# A nanobody against an AlpA family phage regulatory protein

A phenylalanine, set in a loop between helices, marked the site on this AlpA family phage regulatory protein from Enterobacteriaceae. All structures and effects described here came from computational prediction, and real binding may differ.

Target sequence: MMNNSQRFLRLHQVKEKTGFKKSWIYQQMRLKKFPAAIRIGSTHVAWLESDIEEWIKQQVSNSSLPEKSRAAVHDRKKYRRAK

Starting nanobody: EVQLVESGGGLVQPGGSLTLSCAASGFTIEDYILAWYRQAPGKKRELVAYILSPLLIRYMKSVKGRFTISRDNAKNSVYLQMNSLRAEDTAVYYCAAVEFGSPDAYWGQGTLVTVSS

Predicted complex (target, then binder):
């Protein structure tokens, strides 16, 4: 059984846990490609740690992931935002 | 040329240890989820372990406590330390680099681990 944490993470903890930068996180949230934050009070947001972990697990759980095109990766690297 | 190259597989006795290495070239692993998969004869390939950061490392149940995944961004490499090996760990082990938010991955060619007396 995977370790289960029911704690909420603030942005800096999400950055630490994932290695992602703030701008990337919020862009992916706008695109619905990253777990939504939950408002806590009027001015604070947090993420449920288990949502982040489950989302990461979903990215790797498909044992038949298609092999990435080398040409497409080269183009992506050129235009990829800082992470 | 973009590649993942695994090494370190071989024949080992039960209870033994092996270290698998996976070196990436043509891209930097820093932006990827790094994972090890394995496929035993006649079985589906299964996820063994993955690492995103030192704070986000996960293992399948049967290897937890025996295997350790690590990454070294400076060497552009990912590792799997396998201890207390058992016959059921016999499989071809594959390294993968999974891009966040993408349906595809880079894959290595696989390295065979055989655990036998």
């Amino acid at each position: 059984m995977m370790n289960n944490s029911q704690r909420f993470l603030r942005l800096h903890q999400v950055k630490e846990k994932t290695g992602f930068k703030k701008s990337w996180i919020y862009q992916q949230m706008r695109l619905k490609k990253f777990p939504a934050a939950i408002r806590i009070g009027s001015t604070h947001v947090a993420w449920l740690e288990s949502d982040i972990e489950e989302w990461i697990k979903q990215q790797v759980s498909n044992s038949s992931l298609p092999e990435k095109s080398r040409a497409a990766v080269h183009d992506r690297k050129k235009y990829r935002r800082a992470k | 040329e973009v590649q993942l190259v695994e090494s370190g597989g071989g024949l080992v006795q039960p209870g033994g240890s092996l270290t698998l290495s996976c070196a990436a070239s043509g891209f930097t692993i820093e932006d990827y989820i790094l994972a090890w998969y394995r496929q035993a004869p006649g079985k589906k390939r299964e996820l063994v372990a993955y690492i995103l950061s030192p704070l986000l490392i996960r293992y399948m149940k049967s290897v937890k406590g025996r295997f350790t995944i690590s990454r070294d961004n400076a060497k552009n490499s990912v590792y799997l330390q396998m201890n207390s090996l058992r016959a059921e760990d016999t499989a071809v082990y594959y390294c993968a680099a999974v891009e966040f938010g993408s349906p595809d991955a880079y894959w290595g060619q696989g390295t065979l681990v055989t655990v036998s007396s």

Numbering runs sequentially along each chain. At the start, the nanobody's second binding loop, CDR2, lay against target Lys17, Thr18, Phe20 and Ile56. CDR1 and CDR3 met target Gln59 and Val60, and CDR3 also reached Phe20 and the target's C-terminal tail. Every mutation was made in the nanobody, and each mutant was compared with the baseline, the best design up to that point.

## CDR2 and CDR3 around the target's phenylalanine

The first mutant was p.Leu52Asp/p.Ser53Tyr. In CDR2, Leu52 had rested against target Thr18, Phe20 and Ile56, while Ser53 hydrogen-bonded to the backbone of target Lys17. Predicted binding was far weaker, and the nanobody could not be placed reliably. Burying a charge among nonpolar groups or crowding the backbone with a ring could each explain this.

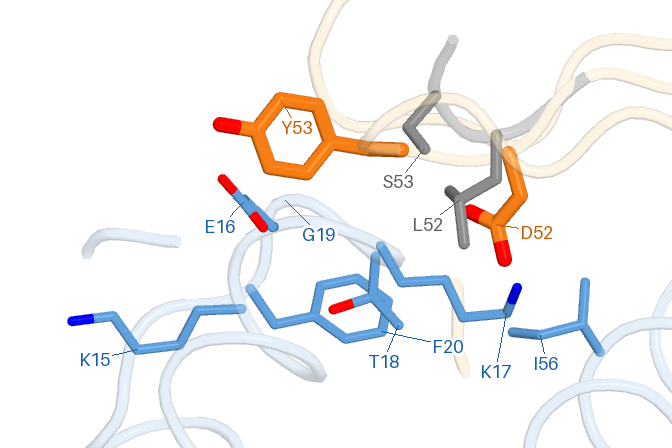
Mutations p.Leu52Asp/p.Ser53Tyr are laid onto the earlier pose near target Lys17, Thr18, Phe20 and Ile56, with old side chains gray, new ones orange and target residues blue. The close-ups each come from a single predicted structure, whose polar contacts are dashed; the description keeps to bonds found in a majority of the models.

In p.Ser53Thr/p.Val98Ile/p.Gly101Pro, the same serine changed along with two CDR3 residues: Val98, which had contacted target Gln59, Val60 and Leu65, and Gly101, which had grazed Gln59. Predicted affinity increased, and this became the baseline. Thr53 kept the hydrogen bond and added packing against target Lys17 and Thr18, Ile98 met target Val60 and Ser63, and Pro101 reached target Lys33. The nanobody shifted, giving up framework hydrogen bonds to target Ser63 and Arg70. The new packing may have outweighed those losses, though no single mutation could be credited.

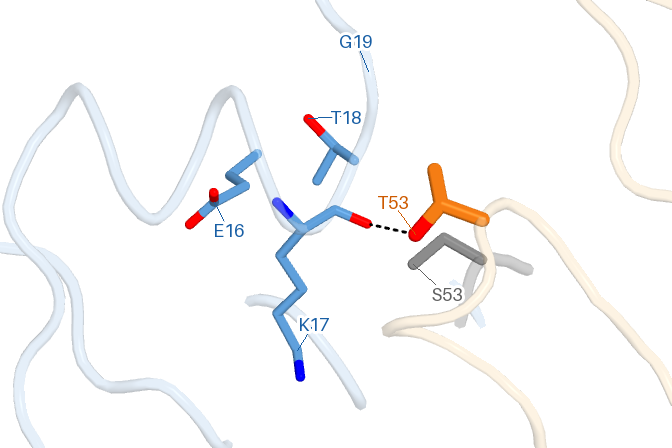
Mutation p.Ser53Thr is shown beside target Glu16 through Gly19.

Next, p.Thr53Phe replaced the threonine nestled against target Lys17 and Thr18. It was predicted to weaken binding greatly, and no dependable arrangement emerged. Phenylalanine has no hydroxyl to offer and was probably too large so near the target's backbone.

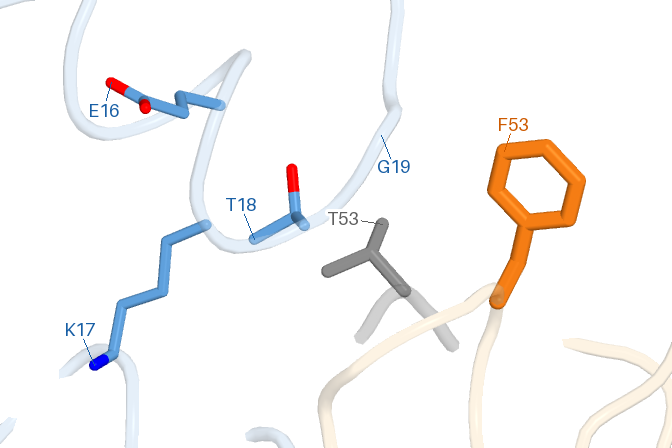
Mutation p.Thr53Phe is shown with target Lys17 and Thr18.

## The flanks of the interface

The mutant p.Leu55Tyr/p.Ala105Ser altered CDR2's Leu55, which had lain against target Glu16 and Lys17, and CDR3's Ala105, which had brushed target Ser63 and His74. The pair was expected to hurt binding and was dropped. Tyr55 kept the leucine's contacts, and Ser105 hydrogen-bonded to the backbone of target Ser64 in a shifted pose, so the contacts did not explain the decline.

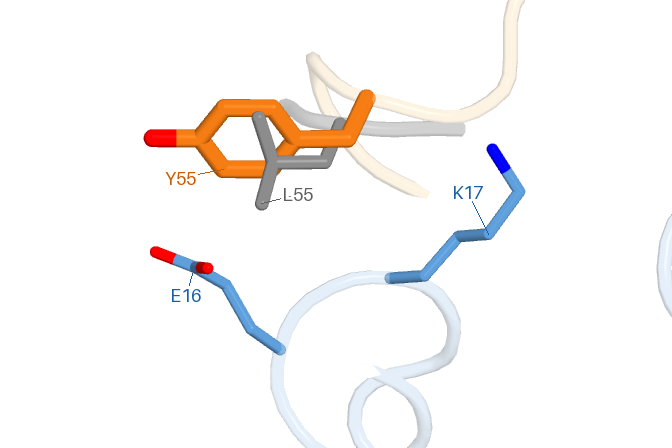
Mutation p.Leu55Tyr appears next to target Glu16 and Lys17.

Before p.Tyr32Asp/p.Ile98Leu/p.Tyr106Ser, CDR1's Tyr32 had no regular partner, Ile98 touched target Val60 and Ser63, and CDR3's Tyr106 touched target His74. Predicted affinity decreased, and the baseline stood. The complex was too uncertain to interpret, although removing two aromatic rings or changing the branching at position 98 might have unsettled the loops.

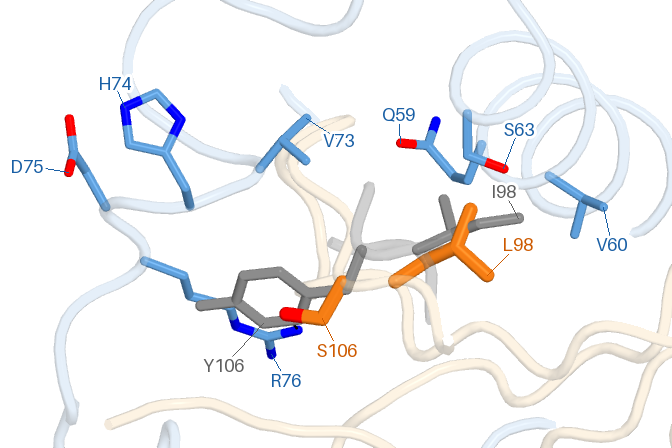
Mutations p.Ile98Leu/p.Tyr106Ser are drawn with target Val60, Ser63 and His74.

The mutant p.Leu56Phe/p.Arg58His/p.Glu99Leu involved the end of CDR2. Leu56 had touched target Lys17 and Ile56, and Arg58 had formed a salt bridge with target Glu53 despite the nearby positive charge of Lys17. Glu99, in CDR3, had no lasting contact. Predicted binding was much weaker, with no trustworthy pose. A mostly neutral histidine would replace the salt bridge poorly, and the phenylalanine may have been too bulky.

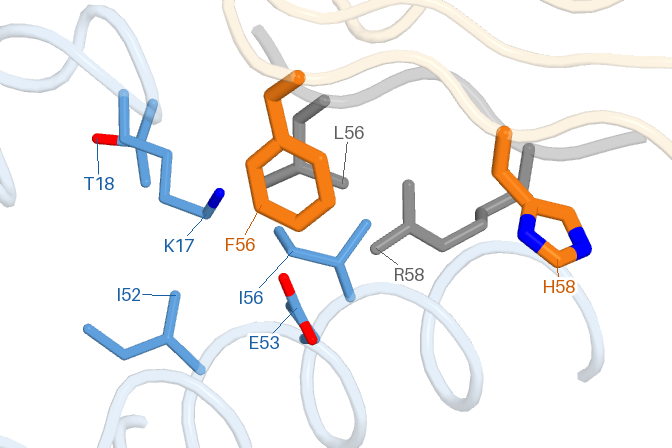
Mutations p.Leu56Phe/p.Arg58His are shown near target Lys17, Glu53 and Ile56.

With p.Asp104Arg, the charge was reversed at a CDR3 position that had no consistent target contact in the baseline. This was predicted to strengthen binding and was carried forward. Arg104 only skimmed target Ser63 and Glu67, while the neighboring Pro103 gained contact with Ser63. Attraction to the glutamate or a small loop adjustment may have contributed.

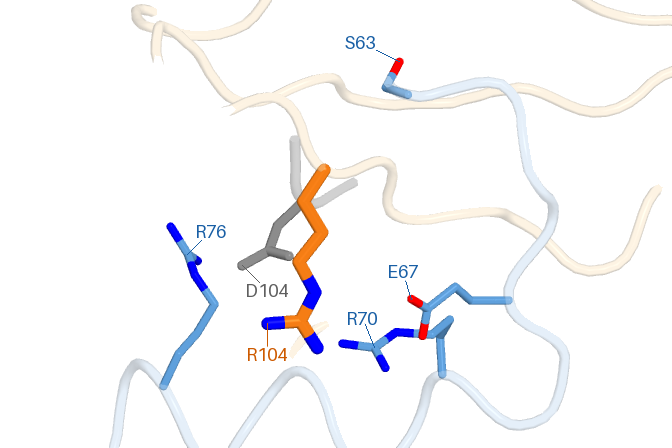
Mutation p.Asp104Arg appears with target Ser63, Glu67, Arg70 and Arg76.

In p.Leu55Ala/p.Glu99Gln, the leucine covering target Glu16 and Lys17 was shortened, and the unengaged Glu99 lost its charge. Predicted affinity decreased sharply. Ala55 retained its backbone hydrogen bond and packing with target Lys17 but no longer reached Glu16, and Gln99 still found no partner. The lost coverage was a plausible cause, though an indirect role for the charge could not be excluded.

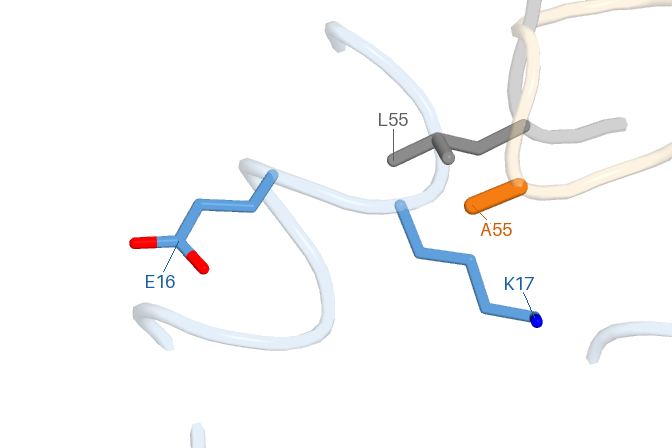
Mutation p.Leu55Ala is drawn against target Glu16 and Lys17.

## The helix face from target Trp55 to Ser63

The single mutation p.Pro103Ser replaced a CDR3 proline that had sat on target Gln59, Asn62 and Ser63. Predicted binding was weaker, so the baseline was unchanged. Ser103 kept the latter two contacts but lost Gln59, suggesting that in this loop conformation it fitted the helix less closely.

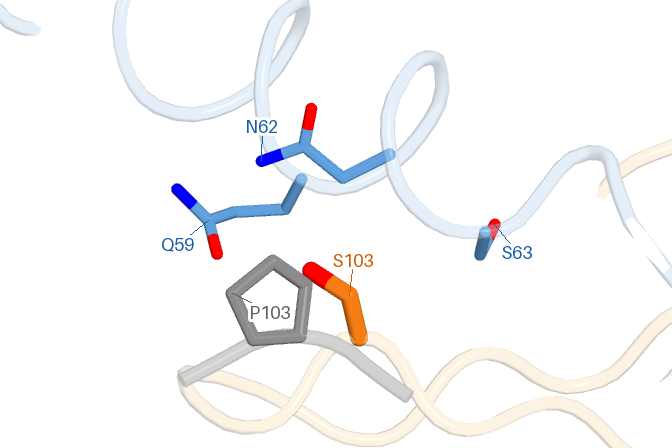
Mutation p.Pro103Ser is shown with target Gln59, Asn62 and Ser63.

Three side chains shrank in p.Phe27Leu/p.Tyr50Ala/p.Ile98Ala. CDR1's Phe27 had made no persistent contact, CDR2's Tyr50 had covered target Ile56 and Val60, and Ile98 had met target Val60 and Ser63. The combination was expected to hurt binding badly, and it gave no reliable complex. The two alanines probably stripped away much of the nonpolar packing around target Val60.

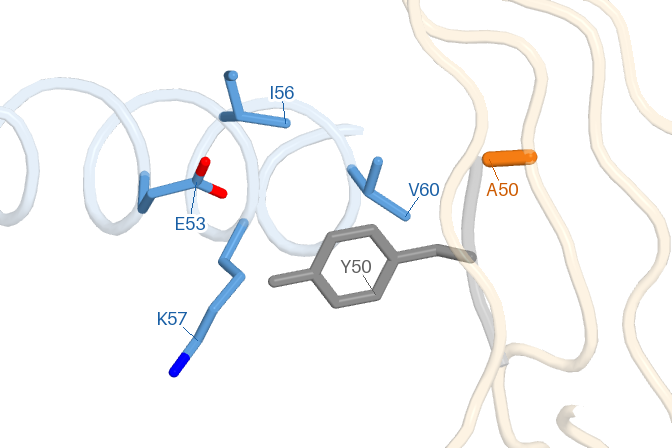
Mutation p.Tyr50Ala appears opposite target Ile56, Lys57 and Val60.

The mutant p.Phe100Pro/p.Pro103Ser changed two CDR3 residues. Phe100 had contacted target Phe20, Trp24, Trp55 and Gln59, and Pro103 had contacted target Gln59, Asn62 and Ser63. Predicted binding was stronger, and both mutations entered the baseline. In a shifted pose, Pro100 kept all the phenylalanine's partners except Trp24, and Ser103 hydrogen-bonded to both the backbone and side chain of target Gln59. Binder Ile98 also gained that glutamine, while binder Arg58 lost packing against target Glu53. Since the serine alone had been unfavorable, Pro100 probably reshaped the loop in a way that let the hydroxyl reach its partner.

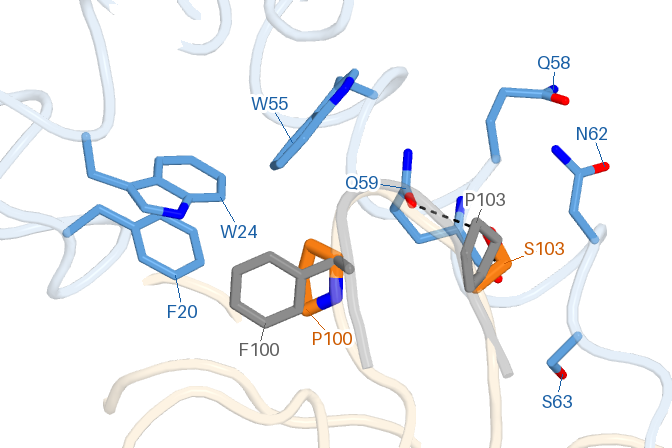
Mutations p.Phe100Pro/p.Pro103Ser are drawn with target Phe20, Trp24, Trp55, Gln59 and Asn62.

## CDR1 and CDR2 over the nonpolar patch

In p.Asp31Val/p.Leu52Tyr/p.Ala105His, the most engaged of the old residues was Leu52, against target Thr18, Phe20 and Ile56. CDR1's Asp31 had only grazed target Phe20, as Ala105 had target Ser63. The set was predicted to weaken binding severely, leaving the placement uncertain. Both mutants that replaced Leu52 fared poorly, consistent with a preference for a medium nonpolar side chain, but neither isolated that position.

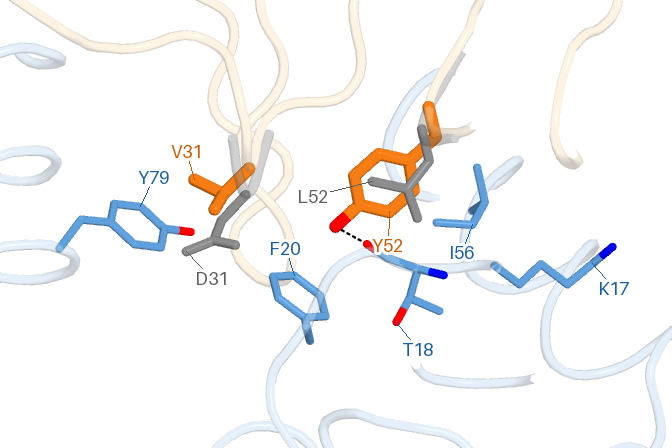
Mutations p.Asp31Val/p.Leu52Tyr are shown near target Thr18, Phe20 and Ile56.

The mutation p.Tyr50Ile exchanged the ring over target Ile56 and Val60 for a branched chain. Predicted affinity decreased steeply. Ile50 reached both residues and target Lys57, but the nanobody moved. Binder Leu52 traded target Ile56 for Trp55, binder Leu56 gained target Glu53, and binder Ile33 and Ile98 lost target Val60 and Gln59, respectively. The flat ring may have held the surrounding contacts in register.

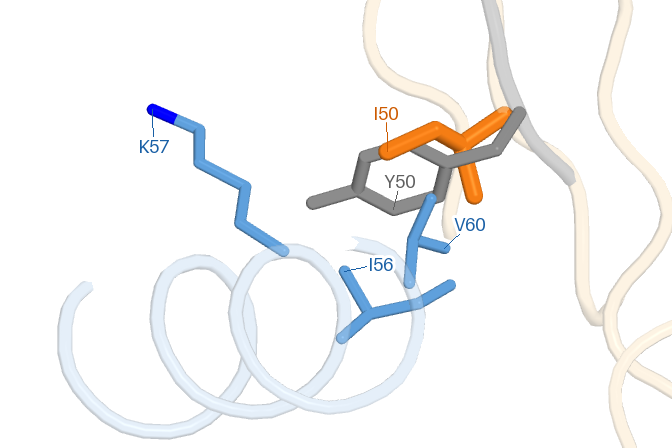
Mutation p.Tyr50Ile is shown with the old binder laid onto the new pose, beside target Ile56, Lys57 and Val60.

The mutant p.Ile33Asn/p.Ser103Phe/p.Tyr106Met followed. CDR1's Ile33 had spanned target Ile56, Gln59 and Val60, Ser103 had hydrogen-bonded to target Gln59, and Tyr106 no longer had a regular partner. Predicted binding was far weaker, and no credible pose remained. A polar amide on the nonpolar patch and the loss of the serine hydroxyl were both likely liabilities.

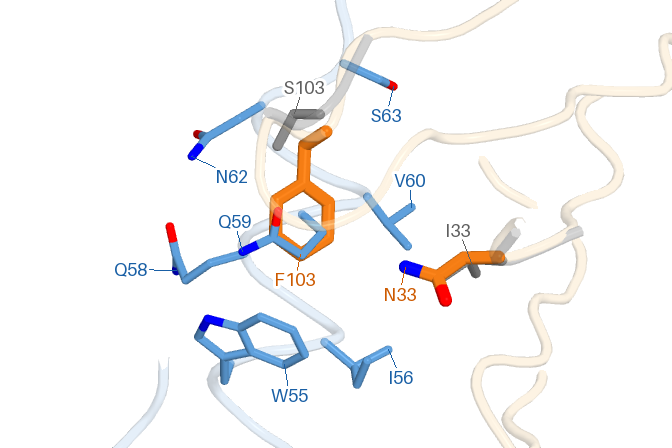
Mutations p.Ile33Asn/p.Ser103Phe are laid onto the earlier pose near target Ile56, Gln59, Val60 and Asn62.

With p.Tyr50Phe, the tyrosine on target Ile56 and Val60 lost only its hydroxyl. This was expected to hurt binding, though less than isoleucine had, and tyrosine stayed. Phe50 kept both partners, but the pose shifted, separating binder Leu52 from target Phe20 and binder Ile98 from target Gln59. The hydroxyl may have helped orient the nanobody, although no hydrogen bond from it to the target was seen.

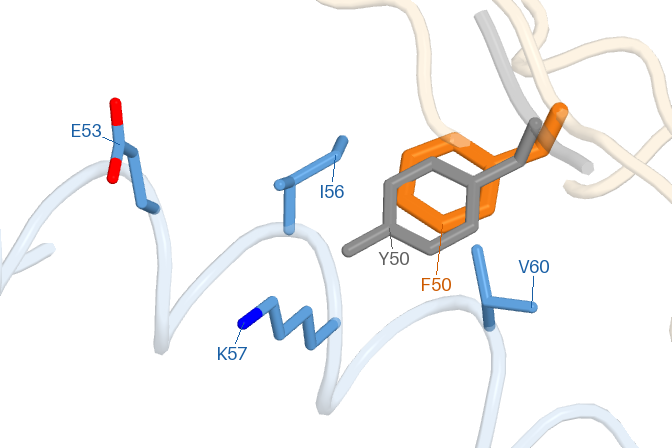
Mutation p.Tyr50Phe appears with target Glu53, Ile56, Lys57 and Val60.

The mutation p.Asp31Gly removed the CDR1 side chain at a position that had lightly touched target Phe20. Predicted affinity increased, and the glycine was kept. The pose shifted, but the contact remained marginal and offered no clear explanation. Removing a charge near the aromatic ring or freeing the backbone may have helped.

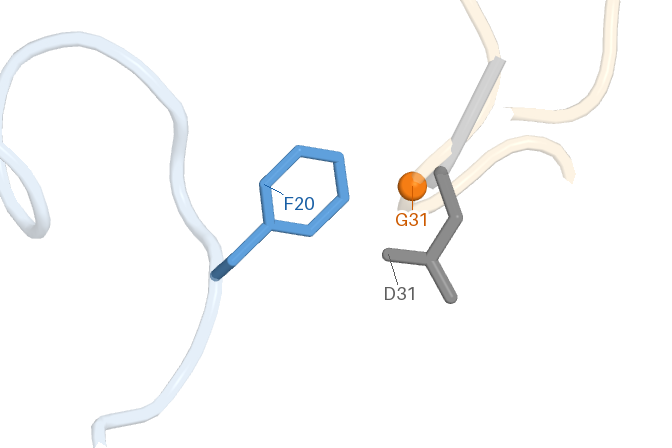
Mutation p.Asp31Gly is drawn beside target Phe20.

## The whole interface

The best design carried p.Asp31Gly/p.Ser53Thr/p.Val98Ile/p.Phe100Pro/p.Gly101Pro/p.Pro103Ser/p.Asp104Arg. Its predicted binding was far stronger than that of the starting nanobody, and its interface was modelled with confidence.

Final nanobody: EVQLVESGGGLVQPGGSLTLSCAASGFTIEGYILAWYRQAPGKKRELVAYILTPLLIRYMKSVKGRFTISRDNAKNSVYLQMNSLRAEDTAVYYCAAIEPPSSRAYWGQGTLVTVSS

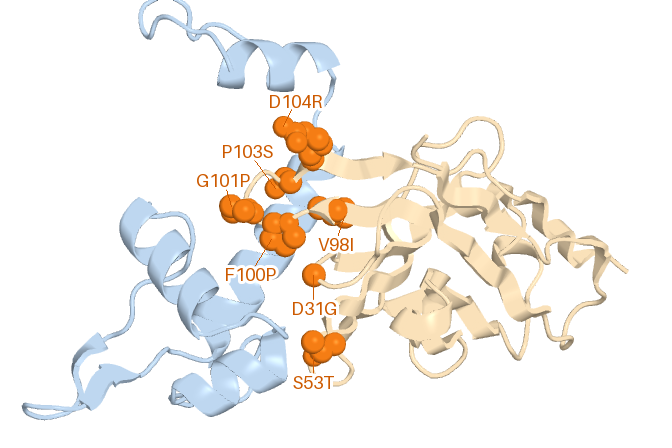
The final complex is shown with the target pale blue, the binder pale orange and the side chains that differ from the start as orange spheres.

The predictions favored nonpolar cover for target Phe20, Ile56 and Val60, supplied by binder Ile33, Leu47, Tyr50, Leu52 and Ile98. At position 50, tyrosine was preferred to both phenylalanine and isoleucine. Around target Lys17, the favored binder had a small hydroxyl-bearing residue at 53 and leucines at 55 and 56, with Arg58 pairing with target Glu53.

In CDR3, the predictions favored Pro100 and Ser103 together against target Gln59, with Pro101 lying on target Trp24, Gln28 and Lys33. At the margins, binder Gly31 and Arg104 were each preferred to aspartate. The changes to avoid, on this computed evidence, were a bulky ring at 53, replacement of Tyr50, and Ser103 without Pro100. Combined mutants also argued, less directly, against polar residues at 33 or 52, alanine at 55 or 98, and loss of the salt bridge at 58.